The target is riboflavin kinase from Desulfurococcaceae, possibly a single domain of it.

Target sequence: MYLVLRGEVVEGFGVGAKYVTMPSYNILLTELLDGVPYPGTLNIRINSTYEELVKNCTPSNIKSIVVGGEERGGFYYWFGEILGKENLWVLVTRPHLSKHEPDIIEVLAEENLREKLSLRNGSEITLKIYCGELTSSRK

Starting minibinder sequence: DIIKEELYPIYKKAVEKTDKVDGQTKEIILKRAKNNVDTKSPKEAFEFLKERLSVKFGDSVGDEFKKEAKEIVKLFFQ

Folding the sequences together gives this model.
């Protein structure tokens, strides 16, 4: 089961790179992506909210992560692909404690997506996201 | 099935020993690995676990997996 979304690339605040590189997040994200994530996230404005996305396309849910007595916020995630000439395998995320507006989701991948796809603020992308708690495969 | 009976248990033990991630993360990591071992071809399952030995994944699961797994990989390729 999957949904197809269109979204607009928007500017973030650079906080994604910090979270992607934190050891506890980085180890988990590397395992989920089957590859080391590029240190950064692509912020996408969608035509709805992440709450509606969660309702209509069940995400996987990561609760707060506690390592060495330190608590880190959790996040929703979906496996997905940016559709185009070549489909690119991605992880679509929404941190539980995100300060972004509810219509923003964050996309991460092994590659720098802005460079790979020549994206800039205002660029439109198409996402295919997989619903339900699935063990992803790039088959 | 040497992958299921030899290599996966070594990976599982290494993941369980690390202090770099919490129990939730360990559970997710092991669920993915078990699914790959149970549902993919032996070749695909082997490549999945072998990739965790690479520099790409660094020391995410600790040195125990890399040490023990090298012995199995040597036997498998001899």
């Amino acid at each position: 089961m999957y949904l197809v979304l269109r979204g607009e690339v928007v500017e973030g605040f650079g906080v994604g790179a910090k979270y992607v590189t934190m050891p506890s997040y980085n180890i988990l994200l590397t395992e989920l992506l089957d590859g080391v994530p590029y240190p950064g996230t692509l912020n996408i404005r969608i035509n709805s909210t992440y709450e509606e996305l969660v309702k209509n396309c069940t995400p996987s849910n990561i609760k707060s992560i506690v390592v060495g007595g330190e608590e880190r916020g959790g996040f929703y995630y979906w496996f997905g692909e940016i559709l185009g000439k070549e489909n690119l395998w991605v992880l679509v995320t929404r941190p539980h404690l995100s300060k972004h507006e509810p219509d923003i989701i964050e996309v991460l991948a092994e590659e720098n997506l802005r460079e790979k796809l020549s994206l800039r603020n205002g660029s439109e992308i198409t996402l295919k996201i997989y619903c339900g708690e699935l063990t992803s495969s790039r088959k | 099935d040497i992958i299921k009976e030899e290599l996966y248990p070594i990976y599982k033990k290494a993941v369980e020993k690390t202090d770099k991630v919490d129990g939730q993360t360990k559970e997710i990591i092991l669920k993915r690995a078990k699914n790959n071992v149970d549902t993919k071809s032996p070749k695909e399952a082997f490549e999945f676990l072998k990739e965790r030995l690479s520099v790409k994944f660094g020391d995410s699961v600790g040195d125990e997996f890399k040490k023990e797994a090298k012995e199995i990989v040597k036997l498998f390729f001899q």

Nothing here is measured: every structure and every effect on binding is a computed prediction.

## Step 1: I28K

The starting design is the first template, the design to beat. Its I28, in helix 2, rests against target L28. What does the mutation I28K do?

Prediction: It is expected to reduce affinity sharply, and the model cannot place the binder reliably. A charge probably sits poorly against this leucine.

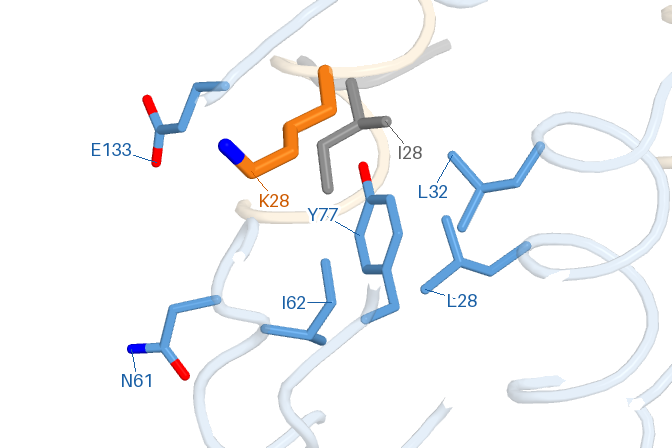
I28K laid onto the template's pose near target L28, L32 and I62, with the old side chain gray, the new one orange and target residues blue. Throughout, dashed lines are the polar contacts of just the one model drawn; the discussion ignores those that don't recur across predictions.

## Step 2: E51N

Binder E51, in helix 3, only grazes target D34. How does E51N fare?

Prediction: It binds worse in the model. N51 makes no lasting contact, and elsewhere the binder loses several, including Y11's hydrogen bond to target E31 and K56's salt bridge to target E110. The cost may be indirect.

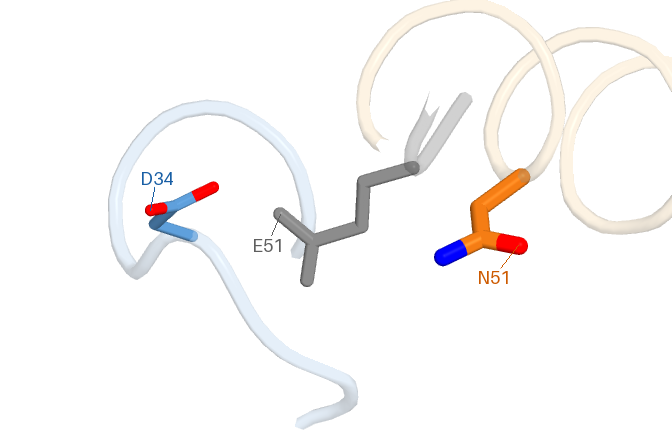
E51N beside target D34.

## Step 3: S60F

Binder S60, in helix 4, touches target I27. What follows from S60F?

Prediction: The binder is far less likely to bind, by the model, which finds no dependable arrangement. There may be no room for a ring here.

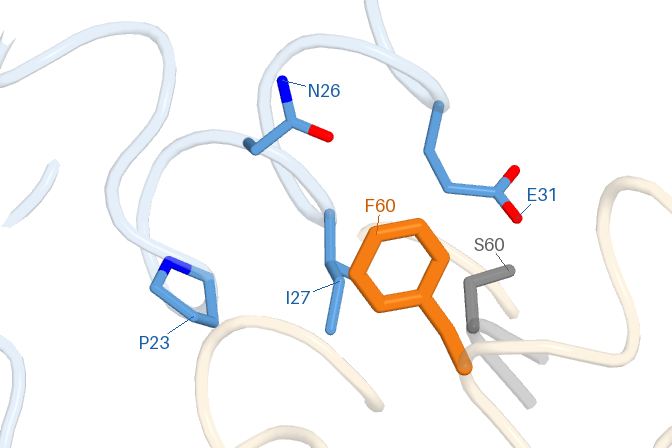
S60F laid onto the template's pose near target P23, N26 and I27.

## Step 4: K20Y and I28W

The binder's loop residue K20 lies against target I27, and I28 against target L28. What do K20Y and I28W do together?

Prediction: They are expected to hurt badly, leaving the binder's placement uncertain. Crowding is plausible, but neither mutation can be blamed alone.

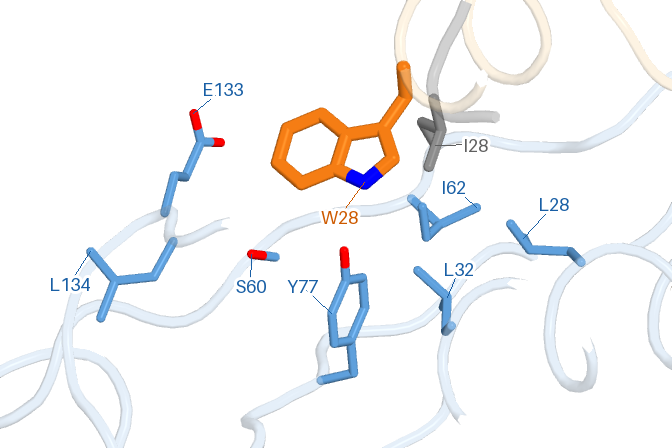
I28W laid onto the template's pose near target L28, L32, I62 and Y77.

## Step 5: T25I

Binder T25, in helix 2, contacts target L28. What is the effect of T25I?

Prediction: It is expected to enhance affinity greatly, and this variant becomes the template. I25 touches both L28 and I65 of the target, while the backbone of binder K20 gains a hydrogen bond to target S24. Isoleucine keeps threonine's branched shape but is longer and has no hydroxyl, which likely suits this nonpolar patch.

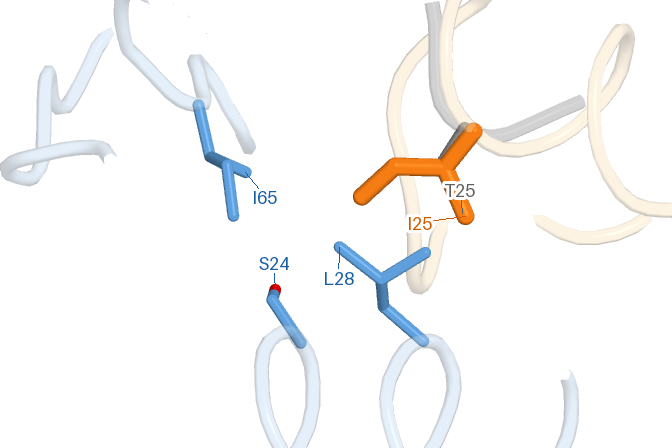
T25I with target S24, L28 and I65.

## Step 6: Q24I

Binder Q24, in helix 2, leans on target I62 and hydrogen-bonds to the backbone of target S64. How does Q24I compare?

Prediction: It comes out far behind in the prediction, with no trustworthy complex. Isoleucine cannot make that hydrogen bond, which may be the reason.

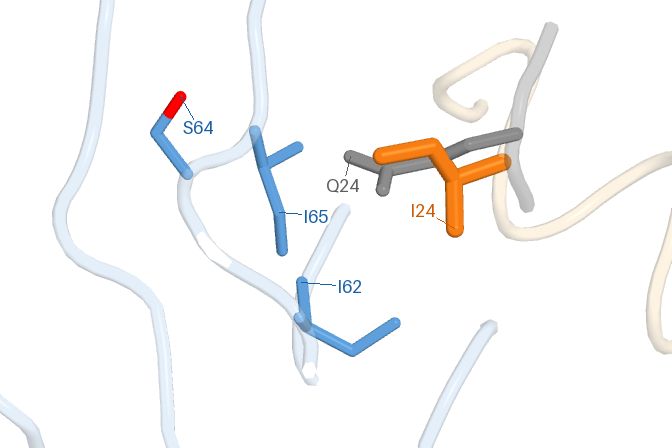
Q24I laid onto the template's pose near target I62, S64 and I65.

## Step 7: Q24E

With binder Q24 again touching target I62 and the S64 backbone, what does Q24E do?

Prediction: It is expected to reduce affinity. E24 keeps the contact with target I62 but loses the hydrogen bond. Glutamate has glutamine's shape without its donor group, so both mutations at this position suggest that the amide matters.

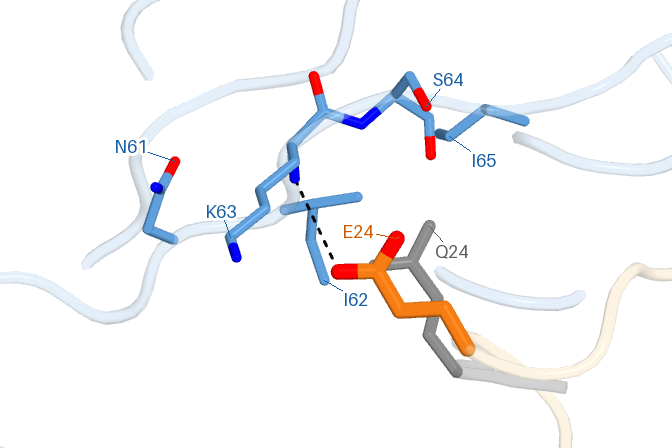
Q24E with target I62, K63 and S64.

## Step 8: I25F

Binder I25 sits against target L28 and I65. What happens with I25F?

Prediction: This variant is predicted to bind worse. The ring reaches target S24, Y25, L28 and R72 but leaves I65, and the hydrogen bonds to target S24 and S64 disappear. Its bulk probably shifts the neighboring binder residues, so a wider reach need not mean a better fit.

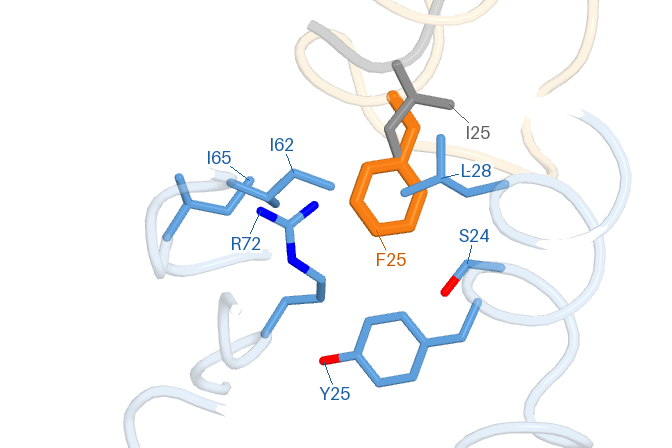
I25F with target S24, Y25, L28, I65 and R72.

## Step 9: F57M

Binder F57, in helix 3, lies against target I27. How does F57M fare?

Prediction: It is expected to hurt severely. M57 only brushes target I27, and binder N35 and N36 lose hydrogen bonds to target T135 and S137. A flexible chain may not replace the support of a rigid nonpolar ring.

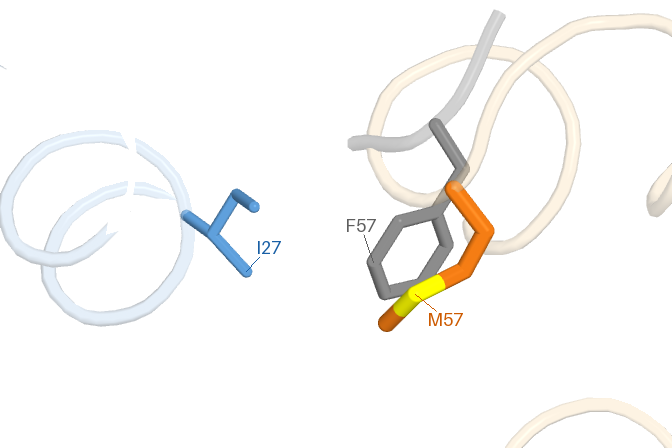
F57M beside target I27.

## Step 10: V55L

Binder V55, in helix 3, makes faint contact with target T30 and V36. What does V55L change?

Prediction: The variant comes out ahead in the prediction and becomes the template. L55 also skims target D34 and G35, and binder D22 regains contact with target I65. Extra reach may help, though such light contacts explain little.

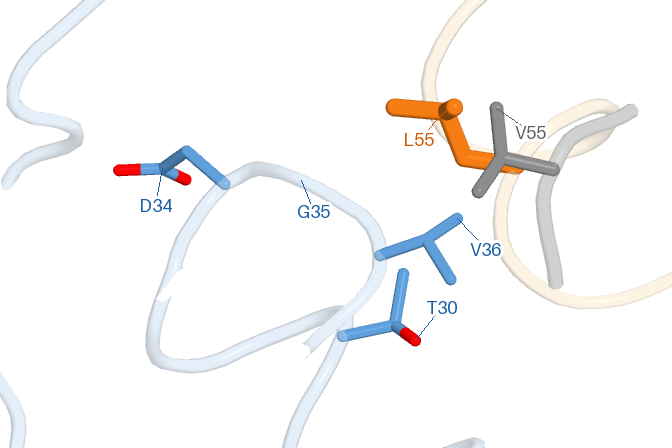
V55L with target T30, D34, G35 and V36.

## Step 11: I28F

Binder I28 still rests against target L28. What is the effect of I28F?

Prediction: Binding is predicted to be much worse, and no convincing complex emerges. Phenylalanine is nonpolar, so size or shape is the likelier problem. Along with lysine and tryptophan, it suggests that this site has little room.

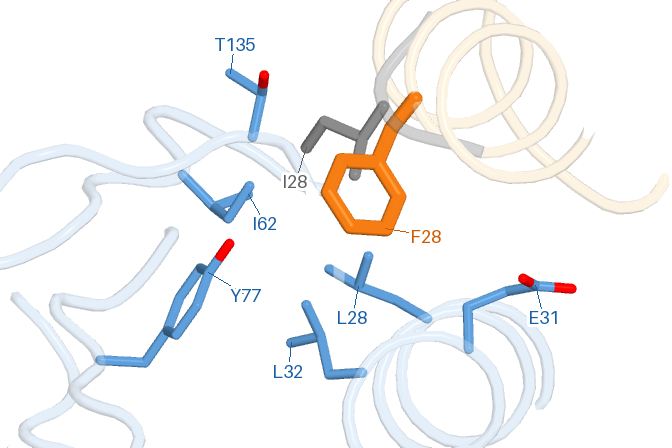
I28F near target L28, E31, L32 and Y77.

## Step 12: K20H and F57Y

Binder K20 and F57 both touch target I27. How do K20H and F57Y fare as a pair?

Prediction: The pair is much less likely to bind, by the model. H20 keeps a backbone hydrogen bond to target S24 but loses target I27, which Y57 hardly reaches. Poorer coverage of that isoleucine may be the cause, with each mutation's share unknown.

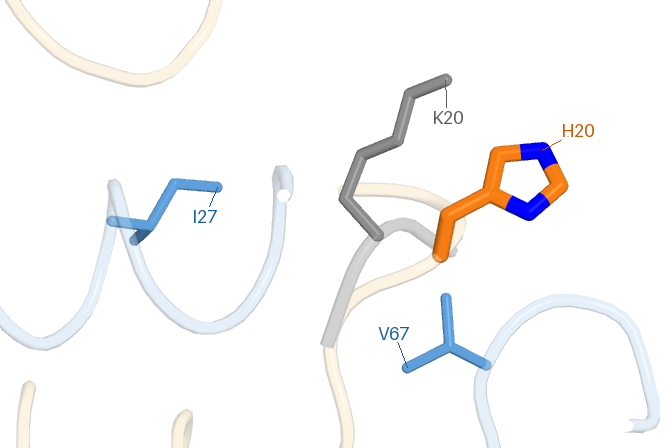
K20H with target I27 and V67.

## Step 13: R32H

Binder R32, in helix 2, forms salt bridges with target E31 and D34, hydrogen-bonds to the E31 backbone, and lies against target E31, L32 and T135. What does R32H do?

Prediction: A large loss of affinity is expected. H32 hydrogen-bonds to target E31 and the T135 backbone, but both salt bridges and the contact with target L32 are gone. Shorter and mostly neutral, histidine probably cannot serve both acids.

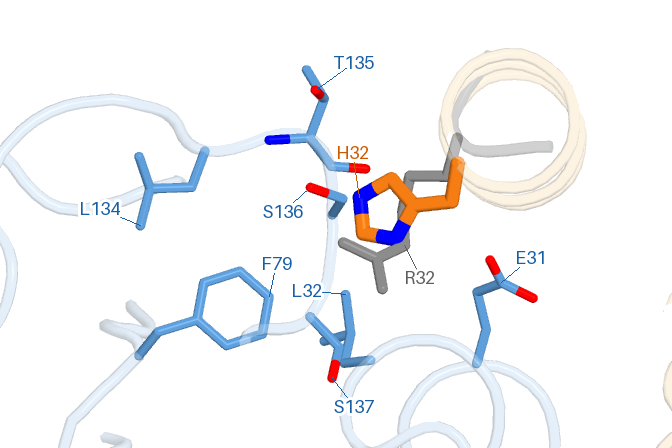
R32H with target E31, L32, T135 and S136.

## Step 14: I28V and K56L

Binder I28 contacts target L28. Binder K56, in helix 3, lies across target I27, T30 and E31, forming a salt bridge with E31. What follows from I28V with K56L?

Prediction: Together they are expected to help, and both enter the template. V28 still touches target L28, and L56 keeps all three neighbors without the salt bridge. Binder Q24 gains a hydrogen bond to the backbone of target K63. Compact nonpolar side chains may fit more snugly, but neither mutation can take sole credit.

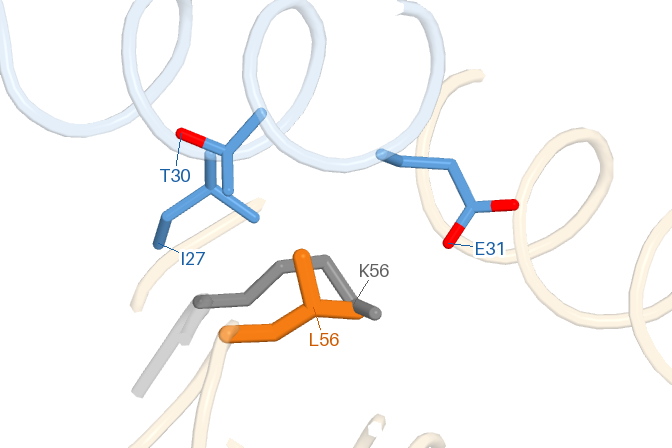
K56L with target I27, T30 and E31.

## Step 15: K31S

Binder K31, in helix 2, forms a salt bridge with target E133 and touches target T135. How does K31S compare?

Prediction: It comes out about level in the prediction, so the template keeps K31. S31 loses the salt bridge and only grazes target T135. That ion pair seems to add little, perhaps because water competes for it.

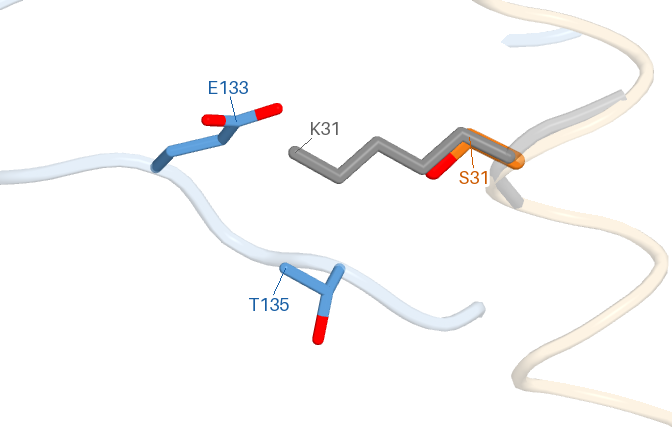
K31S with target E133 and T135.

## Step 16: R32K and N36I

Binder R32 bridges target E31 and D34. Binder N36, also in helix 2, touches target S136 and hydrogen-bonds to target S137. What do R32K and N36I do?

Prediction: The pair is predicted to bind worse. K32 retains only the salt bridge to target D34, I36 has no persistent partner, and binder N35 lets go of target T135. The polar network seems to unravel, though either mutation could be responsible.

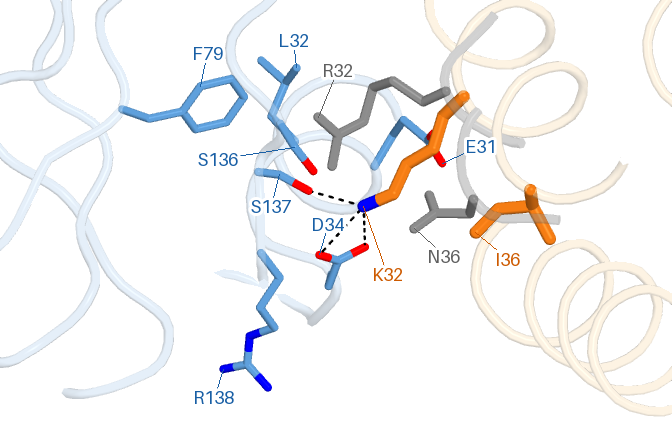
R32K and N36I with target E31, D34, S136 and S137.

## Step 17: D22N and L55H

The binder's loop residue D22 touches target I65, and L55 now rests against target T30 and G35. How do D22N and L55H fare?

Prediction: They are expected to reduce affinity. N22 hydrogen-bonds to target S64 and E71, but H55 merely brushes target T30, and binder V28 loses target L28. The new bonds may not repay the lost packing; the two mutations' effects cannot be separated.

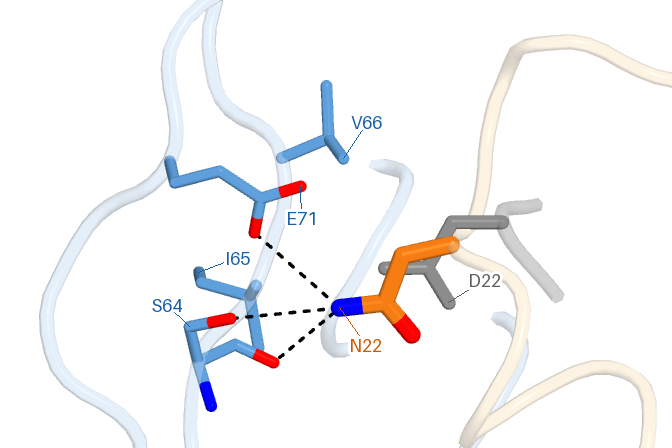
D22N with target S64, I65 and E71.

## Step 18: R32N and L56Y

Binder R32 pairs with target E31 and D34, while L56 covers target I27, T30 and E31. What is the effect of R32N with L56Y?

Prediction: This variant is less likely to bind, by the model. Both new residues hydrogen-bond to target E31, and Y56 keeps leucine's neighbors, but arginine's salt bridges vanish. Their loss is a plausible cause, as in step 13, although tyrosine may contribute.

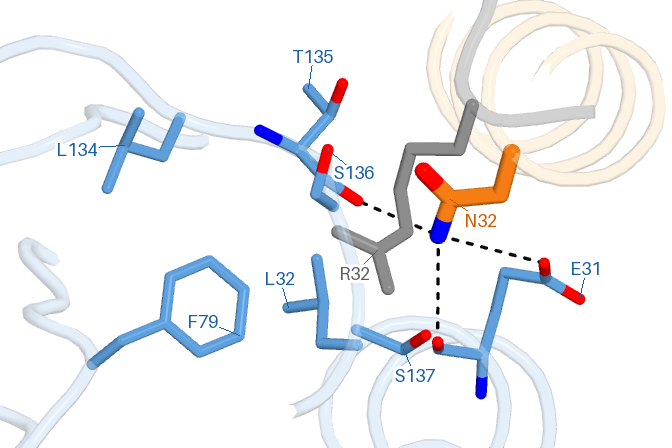
R32N with target E31, L32 and T135.

## Step 19: L55V

Binder L55 lies against target T30 and G35. What does L55V do in the present template?

Prediction: It comes out behind in the prediction. V55 makes only slight contact with target T30 and V36. This agrees with step 10 and suggests that leucine's length is useful.

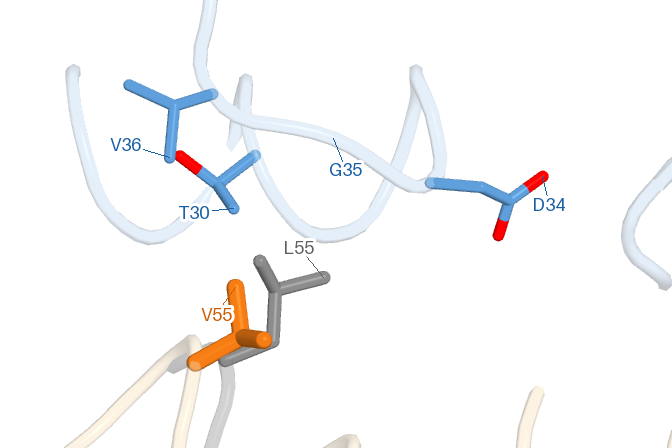
L55V with target T30, D34, G35 and V36.

## The resulting design

The best design is the template from step 14, carrying T25I, I28V, V55L and K56L. It is predicted to bind far better than the starting design, with a confidently modelled interface.

Final sequence: DIIKEELYPIYKKAVEKTDKVDGQIKEVILKRAKNNVDTKSPKEAFEFLKERLSLLFGDSVGDEFKKEAKEIVKLFFQ

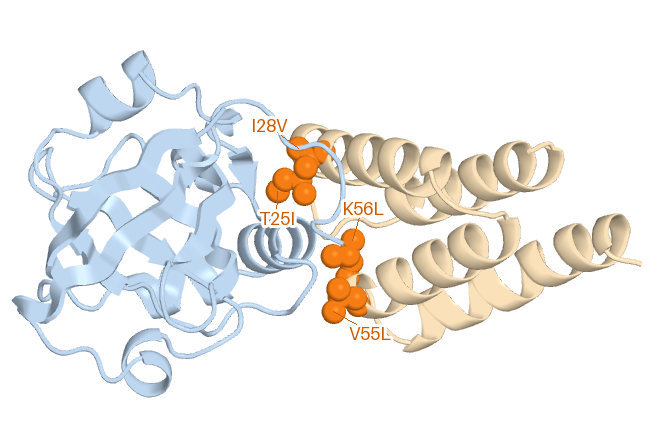
The final complex, with the target pale blue, the binder pale orange and the side chains that differ from the start as orange spheres.

The predictions favor close nonpolar packing along the target helix bearing I27, L28 and T30. On the binder, that means isoleucine at 25, a compact branched residue at 28, leucine at 55 and phenylalanine at 57. Leucine at 56 also fits, though it is tested only alongside valine at 28.

Around this patch, the predictions favor glutamine at binder position 24 to hydrogen-bond with the target backbone at K63 or S64, and arginine at 32 to engage both target E31 and D34. Binder R52 also pairs with those acids, while N35 and N36 hydrogen-bond to target T135 and S137. The salt bridge from binder K31 appears dispensable.

The model disfavors aromatic rings at binder positions 25, 28 and 60, lysine at 28, asparagine at 51, and mutations that give up the amide at 24, the arginine at 32 or the coverage of target I27.